Computed effects of mutations in a nanobody against 7,8-dihydroneopterin aldolase

The target is 7,8-dihydroneopterin aldolase, an enzyme of folate biosynthesis, with this sequence: MDVIQLAGMSFYGYHGVRHEERSLGQRFTVDLQLELDLTTAARDDDLATSVDYAEVWHCVQGVVEGPPARLIETVGARIVEALLDRFQRVERVSVRIAKPWAPIPGAHLSTVAVELSRTRPDPPGGDPGQG
The binder is a nanobody of 119 residues, and its starting sequence is: QVQLVESGGGLVQAGGSLRLSCAASGSISSSNIRGWYRQAPGKQRELVATIGSSGYKNYADSVKGRFTISRDNAKNTVYLQMNSLKPEDTAVYYCRHVDFDPENFDVYWGQGTQVTVSS

Co-folded model of the target and the binder:
């Protein structure tokens, strides 16, 4: 499988369990790997047979700027589901979502992140992977 | 720098309506999020509503269905339409502007506008 990467995407959202997170928000970083077959797009120089990364970016923006979740695991799952639903050519989505400066009392760390990966379910009779 | 000017506060009877405005001027990033917060005497400042650059709106549970946030990007102005006002909505309302692009992360607050809802 070939890969399209979108790295270092930055958004502002209100996800979290802490009052400060839900009230004031914070920056989130998202990195993506989209696995698909790019053979046709590369041969024919045709965007219609690939994936428009501007549309991918806007899809992610809609999730991260959308309804607040308590867990970044939930935000990551929403991103994966939205991308698989919207971009039918994509066979697998891998997402890393991070709070670059997560406020944990007494902790000395720079980032809290979750990585999720989900493969498109096989056609009839196959069991879908769960991310 | 971004400067914020709030207007539209005042005294209103319970059940009434007010519309707050927050005009932003200066160097405004296209990657921004705007919001309204309120603080009643002796209480913590709380989120009321936000609107992101995508147009997604988020509301505190206490105001859902009664308040509507909107933005006019041509005027760099954010509005809070407050309907069915209750005495517990009495507070100083602050607008907030966050520029969050990779090179220019800044947070700005307005001076506040008083909203008083009489019973």
């Amino acid at each position: 499988m070939d890969v399209i990467q979108l790295a270092g995407m930055s958004f502002y959202g209100y996800h979290g369990v802490r009052h400060e997170e839900r009230s004031l928000g914070q920056r989130f970083t998202v990195d993506l790997q989209l696995e698909l077959d790019l053979t046709t797009a590369a041969r024919d120089d045709d965007l219609a047979t690939s994936v428009d990364y501007a549309e991918v970016w806007h899809c992610v923006q809609g999730v991260v700027e959308g309804p607040p979740a308590r867990l970044i695991e939930t935000v990551g799952a929403r991103i994966v589901e939205a991308l698989l639903d919207r971009f039918q050519r994509v066979e697998r989505v891998s997402v890393r979502i991070a709070k670059p400066w997560a406020p944990i009392p007494g902790a000395h760390l720079s980032t809290v992140a979750v990585e999720l990966s989900r493969t498109r379910p096989d056609p009839p009779g196959g069991d879908p992977g769960q991310g | 720098q971004v400067q914020l000017v709030e207007s539209g506060g005042g005294l209103v009877q319970a059940g009434g309506s007010l519309r707050l405005s927050c005009a932003a001027s200066g160097s405004i990033s296209s990657s921004n999020i705007r919001g309204w917060y309120r603080q009643a005497p002796g209480k913590q400042r709380e989120l009321v509503a936000t609107i992101g650059s995508s147009g997604y709106k988020n509301y505190a549970d206490s105001v859902k269905g009664r308040f509507t946030i909107s933005r006019d990007n041509a005027k760099n102005t954010v509005y809070l339409q407050m309907n069915s006002l209750k005495p517990e909505d009495t507070a100083v309302y602050y607008c907030r502007h966050v520029d969050f692009d990779p090179e220019n992360f800044d947070v700005y607050w307005g001076q506040g506008t008083q909203v008083t809802v009489s019973s």

Residues are numbered sequentially along each chain as shown. The structures and the outcomes alike are computed by a structure prediction model, and no experiment has confirmed any of them.

In the starting model, the nanobody covers a patch of the target built from helix residues Ser23, Leu24, Gln61 and Glu65, strand residues Phe11, Tyr12 and Arg27, and loop residues Tyr14, Gly66 and Pro67. The patch is mixed: aromatic rings and prolines lie beside a positive charge at Arg27 and a negative one at Glu65. Binder CDR1 meets the patch through Ile33, CDR2 through Thr50, Ser53, Ser54 and Tyr56, and CDR3 through Arg96, Val98, Phe100 and Phe105. Framework residues Tyr37, Leu47 and Trp109 rest against Ser23 and Leu24. Each round below introduces one or two mutations into the baseline, meaning the best design so far.

Round 1 tests Tyr56 to Asp in CDR2. In the baseline, Tyr56 lies against target residues Glu65, Gly66 and Pro67. Once Asp56 is introduced, the predicted interaction between binder and target weakens greatly, and the baseline stays as it is. The model no longer places the binder with confidence, so no new contacts can be read. A likely reason is that Asp gives up the aromatic surface and brings a negative charge close to Glu65.

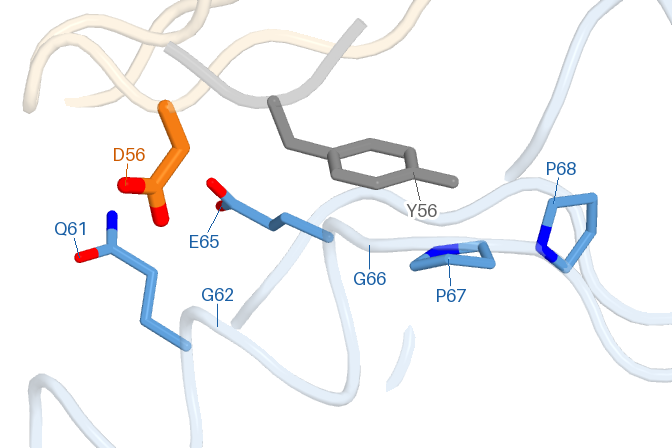
Close-up of Tyr56 to Asp, with the old side chain gray, the new one orange, and target residues Gln61, Gly62, Glu65, Gly66, Pro67 and Pro68 blue. In every panel, a dashed line is a polar contact in that particular model; only those that persist from model to model count as bonds in the text.

Round 2 tests Val98 to Tyr in CDR3, where Val98 contacts target Tyr12. The Tyr98 variant is set against the baseline, and its predicted binding is far inferior. The baseline is kept. Again the model offers no reliable placement. Tyr is much larger than Val, so the space beside Tyr12 may be too small for it.

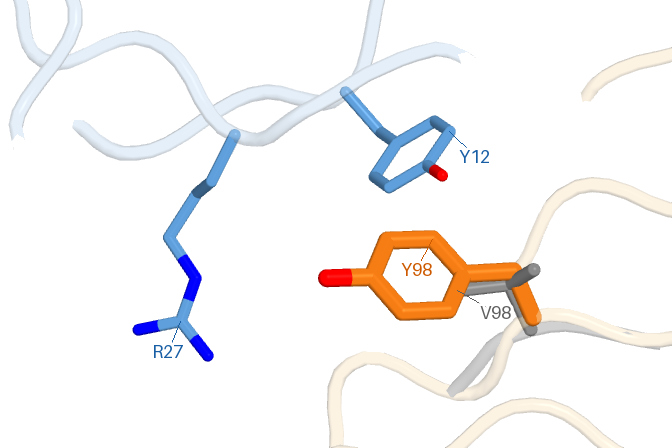
Close-up of Val98 to Tyr, laid onto the earlier design's pose, with target residues Tyr12 and Arg27.

Round 3 tests Phe105 to Glu, also in CDR3. Phe105 sits against target residues Tyr12 and Arg27. In the computed comparison, the mutation appears to be roughly neutral, and the baseline retains Phe105. Glu105 still contacts Tyr12 and forms a salt bridge with Arg27, while the backbone of binder Asn104 gains a hydrogen bond to Arg27. Binder Ser53 loses its hydrogen bond to Gln61. The new charge pairing probably compensates for the lost aromatic surface.

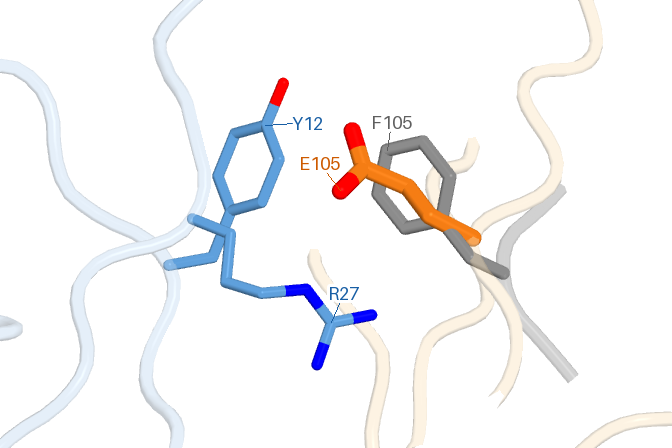
Close-up of Phe105 to Glu, with target residues Tyr12 and Arg27.

Round 4 combines Ser54 to Thr in CDR2 with Asp101 to Glu in CDR3. Ser54 touches target Gln61 and hydrogen-bonds to Glu65 through both its backbone and its side chain; Asp101 has only marginal contact with Arg27. Against the baseline, the pair is predicted to leave a poorer binder, by a plain margin, and is not carried forward. Thr54 keeps Gln61 but loses both hydrogen bonds to Glu65. The backbone of Glu101 now hydrogen-bonds to Arg27, while Tyr37 loses Leu24 and Phe105 loses Arg27. The missing Glu65 bonds may explain the result, but the two mutations cannot be separated.

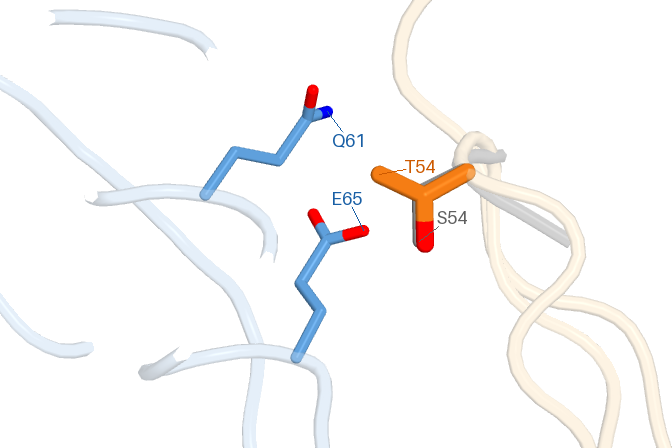
Close-up of Ser54 to Thr, with target residues Gln61 and Glu65.

Round 5 combines Arg96 to Ile with Asp101 to Glu, both in CDR3. Arg96 hydrogen-bonds to target Tyr12 and to the backbone of Leu24, and also rests against Leu24. Asp101 is again only marginally in contact with Arg27. With both mutations in place, the binder is predicted to underperform the baseline by a wide margin, and the baseline stands. No trustworthy pose remains. The side chain of Ile cannot form hydrogen bonds, which is a plausible cause, though this pair alone does not show which mutation matters.

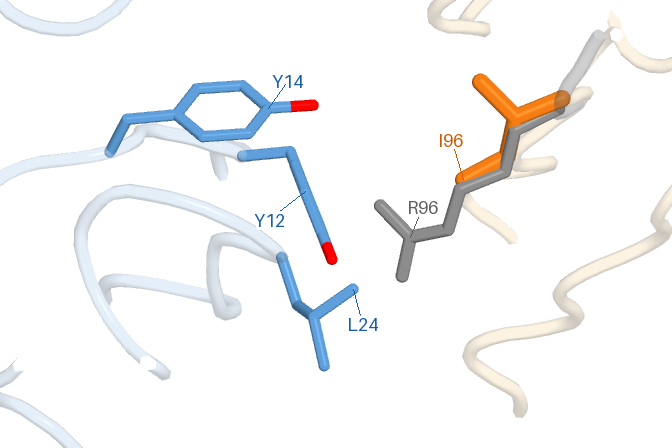
Close-up of Arg96 to Ile, laid onto the earlier design's pose, with target residues Tyr12, Tyr14 and Leu24.

Round 6 tests Asn58 to Leu in CDR2. Asn58 lies at the edge of the interface, with only slight contact to target Pro68. Once Leu58 is introduced, the predicted interaction strengthens, and this variant becomes the new baseline. Leu58 now rests against both Tyr14 and Pro68. A nonpolar side chain plausibly suits this ring and proline better than a polar amide does.

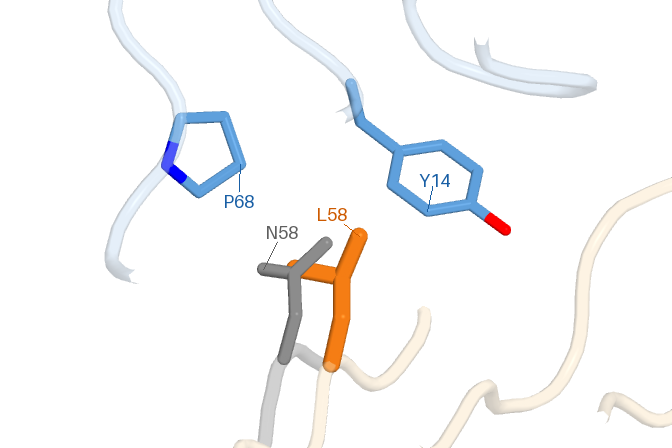
Close-up of Asn58 to Leu, with target residues Tyr14 and Pro68.

Round 7 returns to position 96 with Arg96 to Ser. Arg96 still bonds to Tyr12 and the Leu24 backbone and covers Leu24. The Ser96 variant is set against the baseline, and its predicted binding is far inferior, so Arg96 stays. Ser96 makes no lasting contact with the target. The backbone hydrogen bond from Asp101 to Arg27 also disappears, as does the contact of Trp109 with Leu24. Ser is polar but short, and probably cannot span the distance that Arg does.

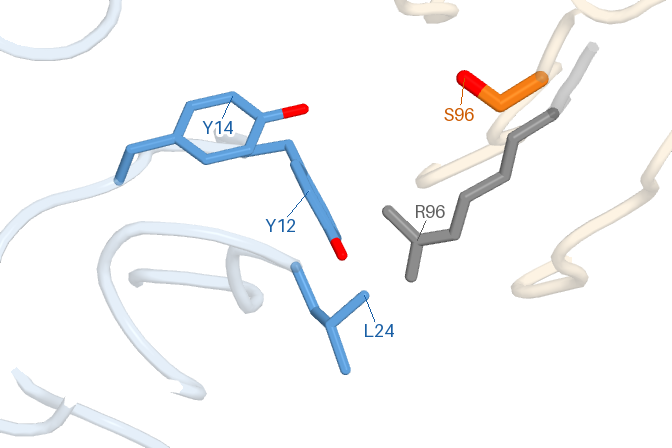
Close-up of Arg96 to Ser, with target residues Tyr12, Tyr14 and Leu24.

Round 8 tests Leu58 to Asp, at the position where Leu58 contacts Tyr14 and Pro68. In the computed comparison, the mutation appears to compromise binding severely, and the baseline keeps Leu58. The binder's placement becomes uncertain. Asp offers a charge in place of nonpolar surface, a likely mismatch with the ring and proline.

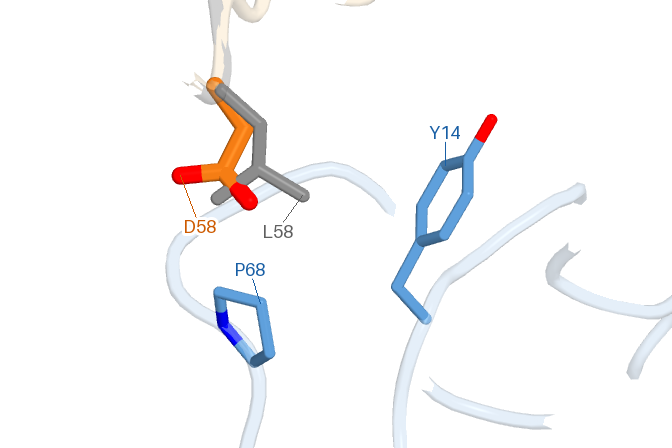
Close-up of Leu58 to Asp, laid onto the earlier design's pose, with target residues Tyr14 and Pro68.

Round 9 tests Arg96 to Ile alone, replacing the same contacts with Tyr12 and Leu24. Against the baseline, it is predicted to leave a far poorer binder, and it is rejected. The model finds no dependable pose. The loss of hydrogen-bonding ability is again the likely reason. This mutation by itself is enough for a large predicted loss, which suggests that it could also account for the result in round 5, although the baseline has changed since then.

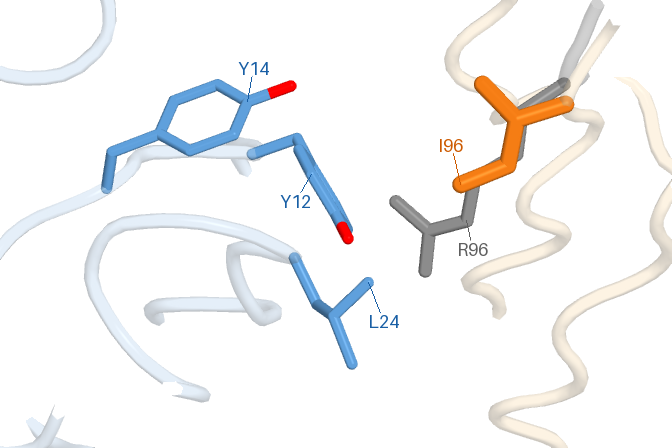
Close-up of Arg96 to Ile, with target residues Tyr12, Tyr14 and Leu24.

Round 10 combines Val98 to Asn with Asp101 to Leu in CDR3. Val98 contacts Tyr12, and the backbone of Asp101 hydrogen-bonds to Arg27. With both mutations in place, the binder is predicted to underperform the baseline by a wide margin, and neither is kept. No contacts can be assigned with confidence. Asn puts a polar group where Val offers a nonpolar one, which may contribute, but the share of each mutation is unknown.

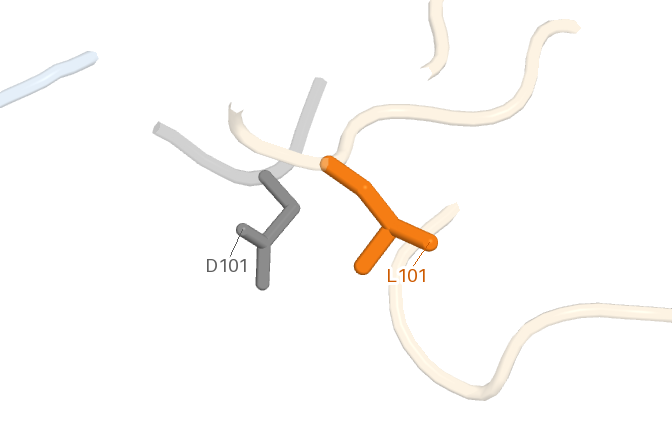
Close-up of Asp101 to Leu, with no target residue close enough to be drawn.

Round 11 combines Thr50 to Val with Gly52 to Gln in CDR2. Thr50 rests against target Tyr14, whereas Gly52 has no lasting contact. Once both are introduced, the predicted interaction strengthens, and the double variant becomes the new baseline. Val50 keeps the contact with Tyr14. The side chain of Gln52 hydrogen-bonds to the backbone of Tyr12 and also touches Glu65. Elsewhere, Phe100 loses Ser10 and Asp101 loses its backbone bond to Arg27. The new polar reach of Gln52 is a plausible source of the gain, but Val50 arrives with it and may share the credit.

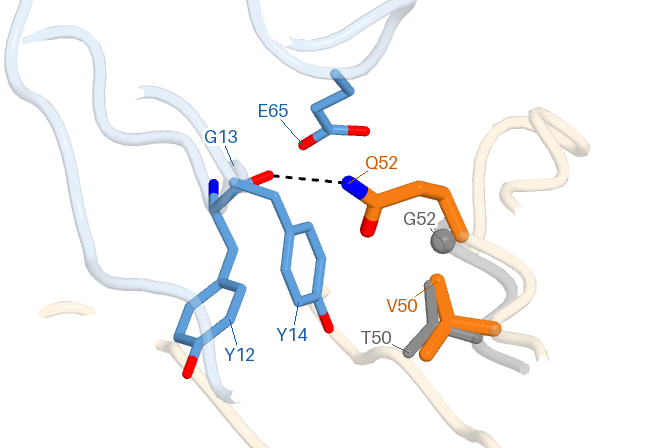
Close-up of Gly52 to Gln and Thr50 to Val, with target residues Tyr12, Gly13, Tyr14 and Glu65.

Round 12 tests Arg96 to Gly. In the present baseline, Arg96 hydrogen-bonds to the backbone of Leu24 and rests against that residue. The Gly96 variant is set against the baseline, and its predicted binding is far inferior; Arg96 remains. Gly96 makes no stable contact. Gln44 and the backbone of Arg45 now meet target His19, and the backbone of Pro102 bonds to Arg27, but Ile33 loses Tyr14, Tyr37 loses Leu24 and Tyr56 loses Pro67. With no side chain, Gly cannot replace what Arg provides, and the new contacts evidently do not compensate in the prediction.

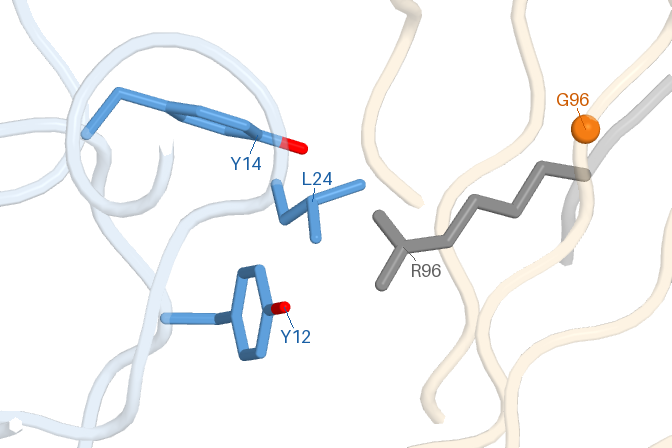
Close-up of Arg96 to Gly, with target residues Tyr12, Tyr14 and Leu24.

Round 13 combines Gln52 to Gly with Leu58 to Asn, restoring the starting residues at both CDR2 positions. Gln52 bonds to the Tyr12 backbone and touches Glu65; Leu58 contacts Tyr14 and Pro68. In the computed comparison, the pair appears to compromise binding severely, and the baseline holds. Gly52 has no lasting contact, and Asn58 only grazes Pro68. The lost polar and nonpolar contacts both fit the decline, without showing which weighs more.

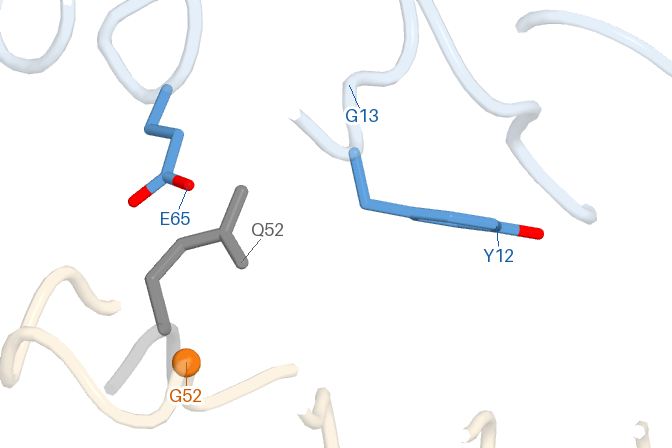
Close-up of Gln52 to Gly, with target residues Tyr12, Gly13 and Glu65.

Round 14 combines Leu58 to Ala in CDR2 with Val98 to Gly in CDR3. Leu58 contacts Tyr14 and Pro68, and Val98 contacts Tyr12. Against the baseline, the pair is predicted to leave a far poorer binder, and it is dropped. Neither new residue holds a steady contact. Ile33 loses Tyr12 and Tyr14, and Phe100 loses Phe11. Ser53 gains a hydrogen bond to Glu65, but Arg34 moves against Tyr12 and close to the like charge of Arg27. Both replacements are smaller, so lost nonpolar surface is the likely theme, with no way to divide the effect.

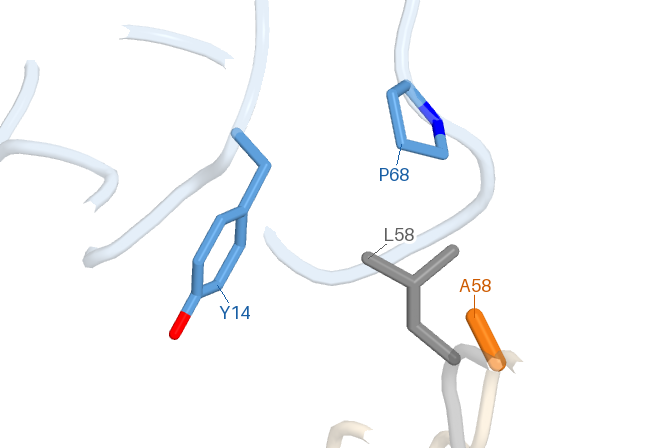
Close-up of Leu58 to Ala, with target residues Tyr14 and Pro68.

Round 15 combines Ile33 to Phe in CDR1 with Phe100 to Tyr in CDR3. Ile33 contacts Tyr12 and Tyr14; Phe100 contacts Phe11, Tyr12 and Arg27. With both mutations in place, the binder is predicted to outperform the baseline, and it becomes the new baseline. Phe33 keeps the same two neighbors. Tyr100 keeps its three and adds Glu65, which it both touches and hydrogen-bonds. Ser54 also gains packing against Glu65, and Tyr56 gains Pro68. The hydroxyl that Tyr adds to the ring is a plausible contributor, but the part played by Phe33 is not isolated.

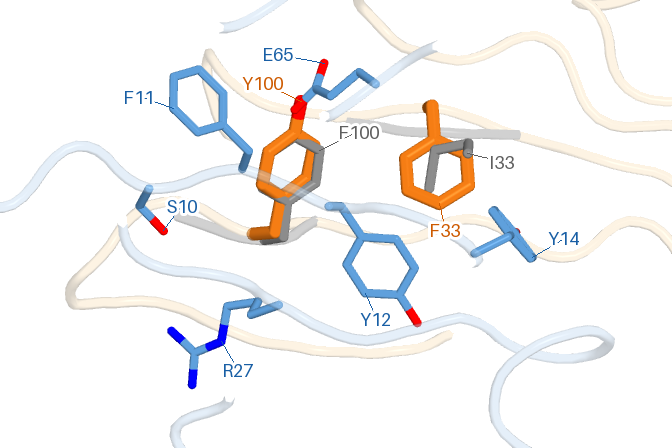
Close-up of Phe100 to Tyr and Ile33 to Phe, with target residues Ser10, Phe11, Tyr12, Tyr14, Arg27 and Glu65.

Round 16 combines Gln52 to His with Leu58 to Glu in CDR2. Gln52 bonds to the Tyr12 backbone and touches Tyr14 and Glu65, while Leu58 contacts Tyr14 and Pro68. Once both are introduced, the predicted interaction weakens greatly, and the baseline is unchanged. The model gives no reliable pose. A charged Glu in place of nonpolar Leu is a likely problem, but the effect of His52 cannot be judged separately.

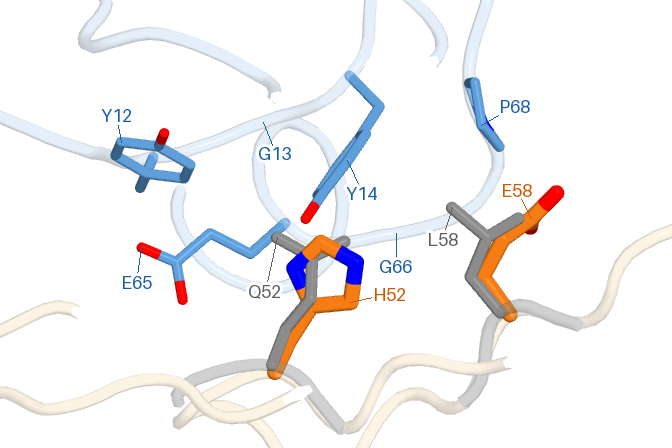
Close-up of Gln52 to His and Leu58 to Glu, with target residues Tyr12, Gly13, Tyr14, Glu65, Gly66 and Pro68.

The best design overall is therefore the round 15 variant, which carries Phe33, Val50, Gln52, Leu58 and Tyr100. It is predicted to bind far better than the starting design, and its modelled interface is confident. Its sequence is: QVQLVESGGGLVQAGGSLRLSCAASGSISSSNFRGWYRQAPGKQRELVAVIQSSGYKLYADSVKGRFTISRDNAKNTVYLQMNSLKPEDTAVYYCRHVDYDPENFDVYWGQGTQVTVSS

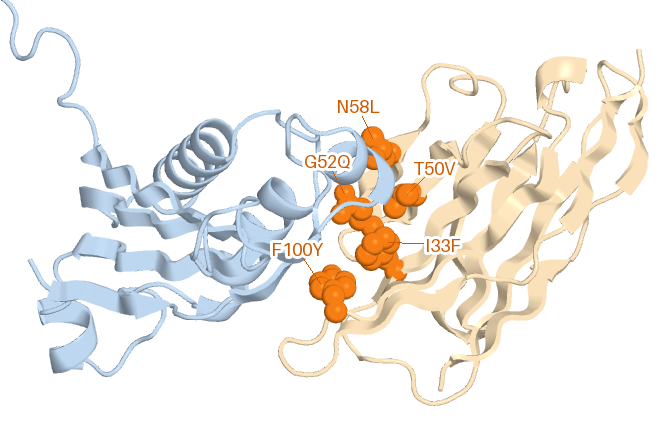
The whole final complex, with the target pale blue, the binder pale orange, and the side chains that differ from the start shown as orange spheres.

Taken together, the predictions favor a binder that matches this mixed patch feature by feature. Position 96 calls for Arg, which reaches Tyr12 and the backbone of Leu24; Ile, Ser and Gly each fail there on their own. Position 98 favors a modest nonpolar side chain such as Val against Tyr12. Tyr fails alone, while Asn and Gly fail only in pairs, so the case against those two is less certain. Position 58 favors Leu against Tyr14 and Pro68: the gain over Asn and the loss with Asp are both seen in isolation, and the paired failures of Asn, Ala and Glu are consistent with them.

Position 56 favors an aromatic Tyr beside Glu65 and the Gly66 to Pro68 loop, and an acidic residue there is best avoided. Gln52, with its bond to the Tyr12 backbone, and Tyr100, with its bond to Glu65, both look useful, but each arrives with a partner, Val50 and Phe33 respectively. Ser54 is worth keeping for its bonds to Glu65, although Thr is tested only in a pair. Position 105 is more tolerant, since Phe and Glu perform about equally beside Arg27. Position 101 remains unresolved, because it never changes alone. Framework residues Tyr37, Leu47 and Trp109 support the contact with Ser23 and Leu24 but are never mutated. What the predictions most clearly disfavor is acidic charge at positions 56 and 58, and any loss of Arg96.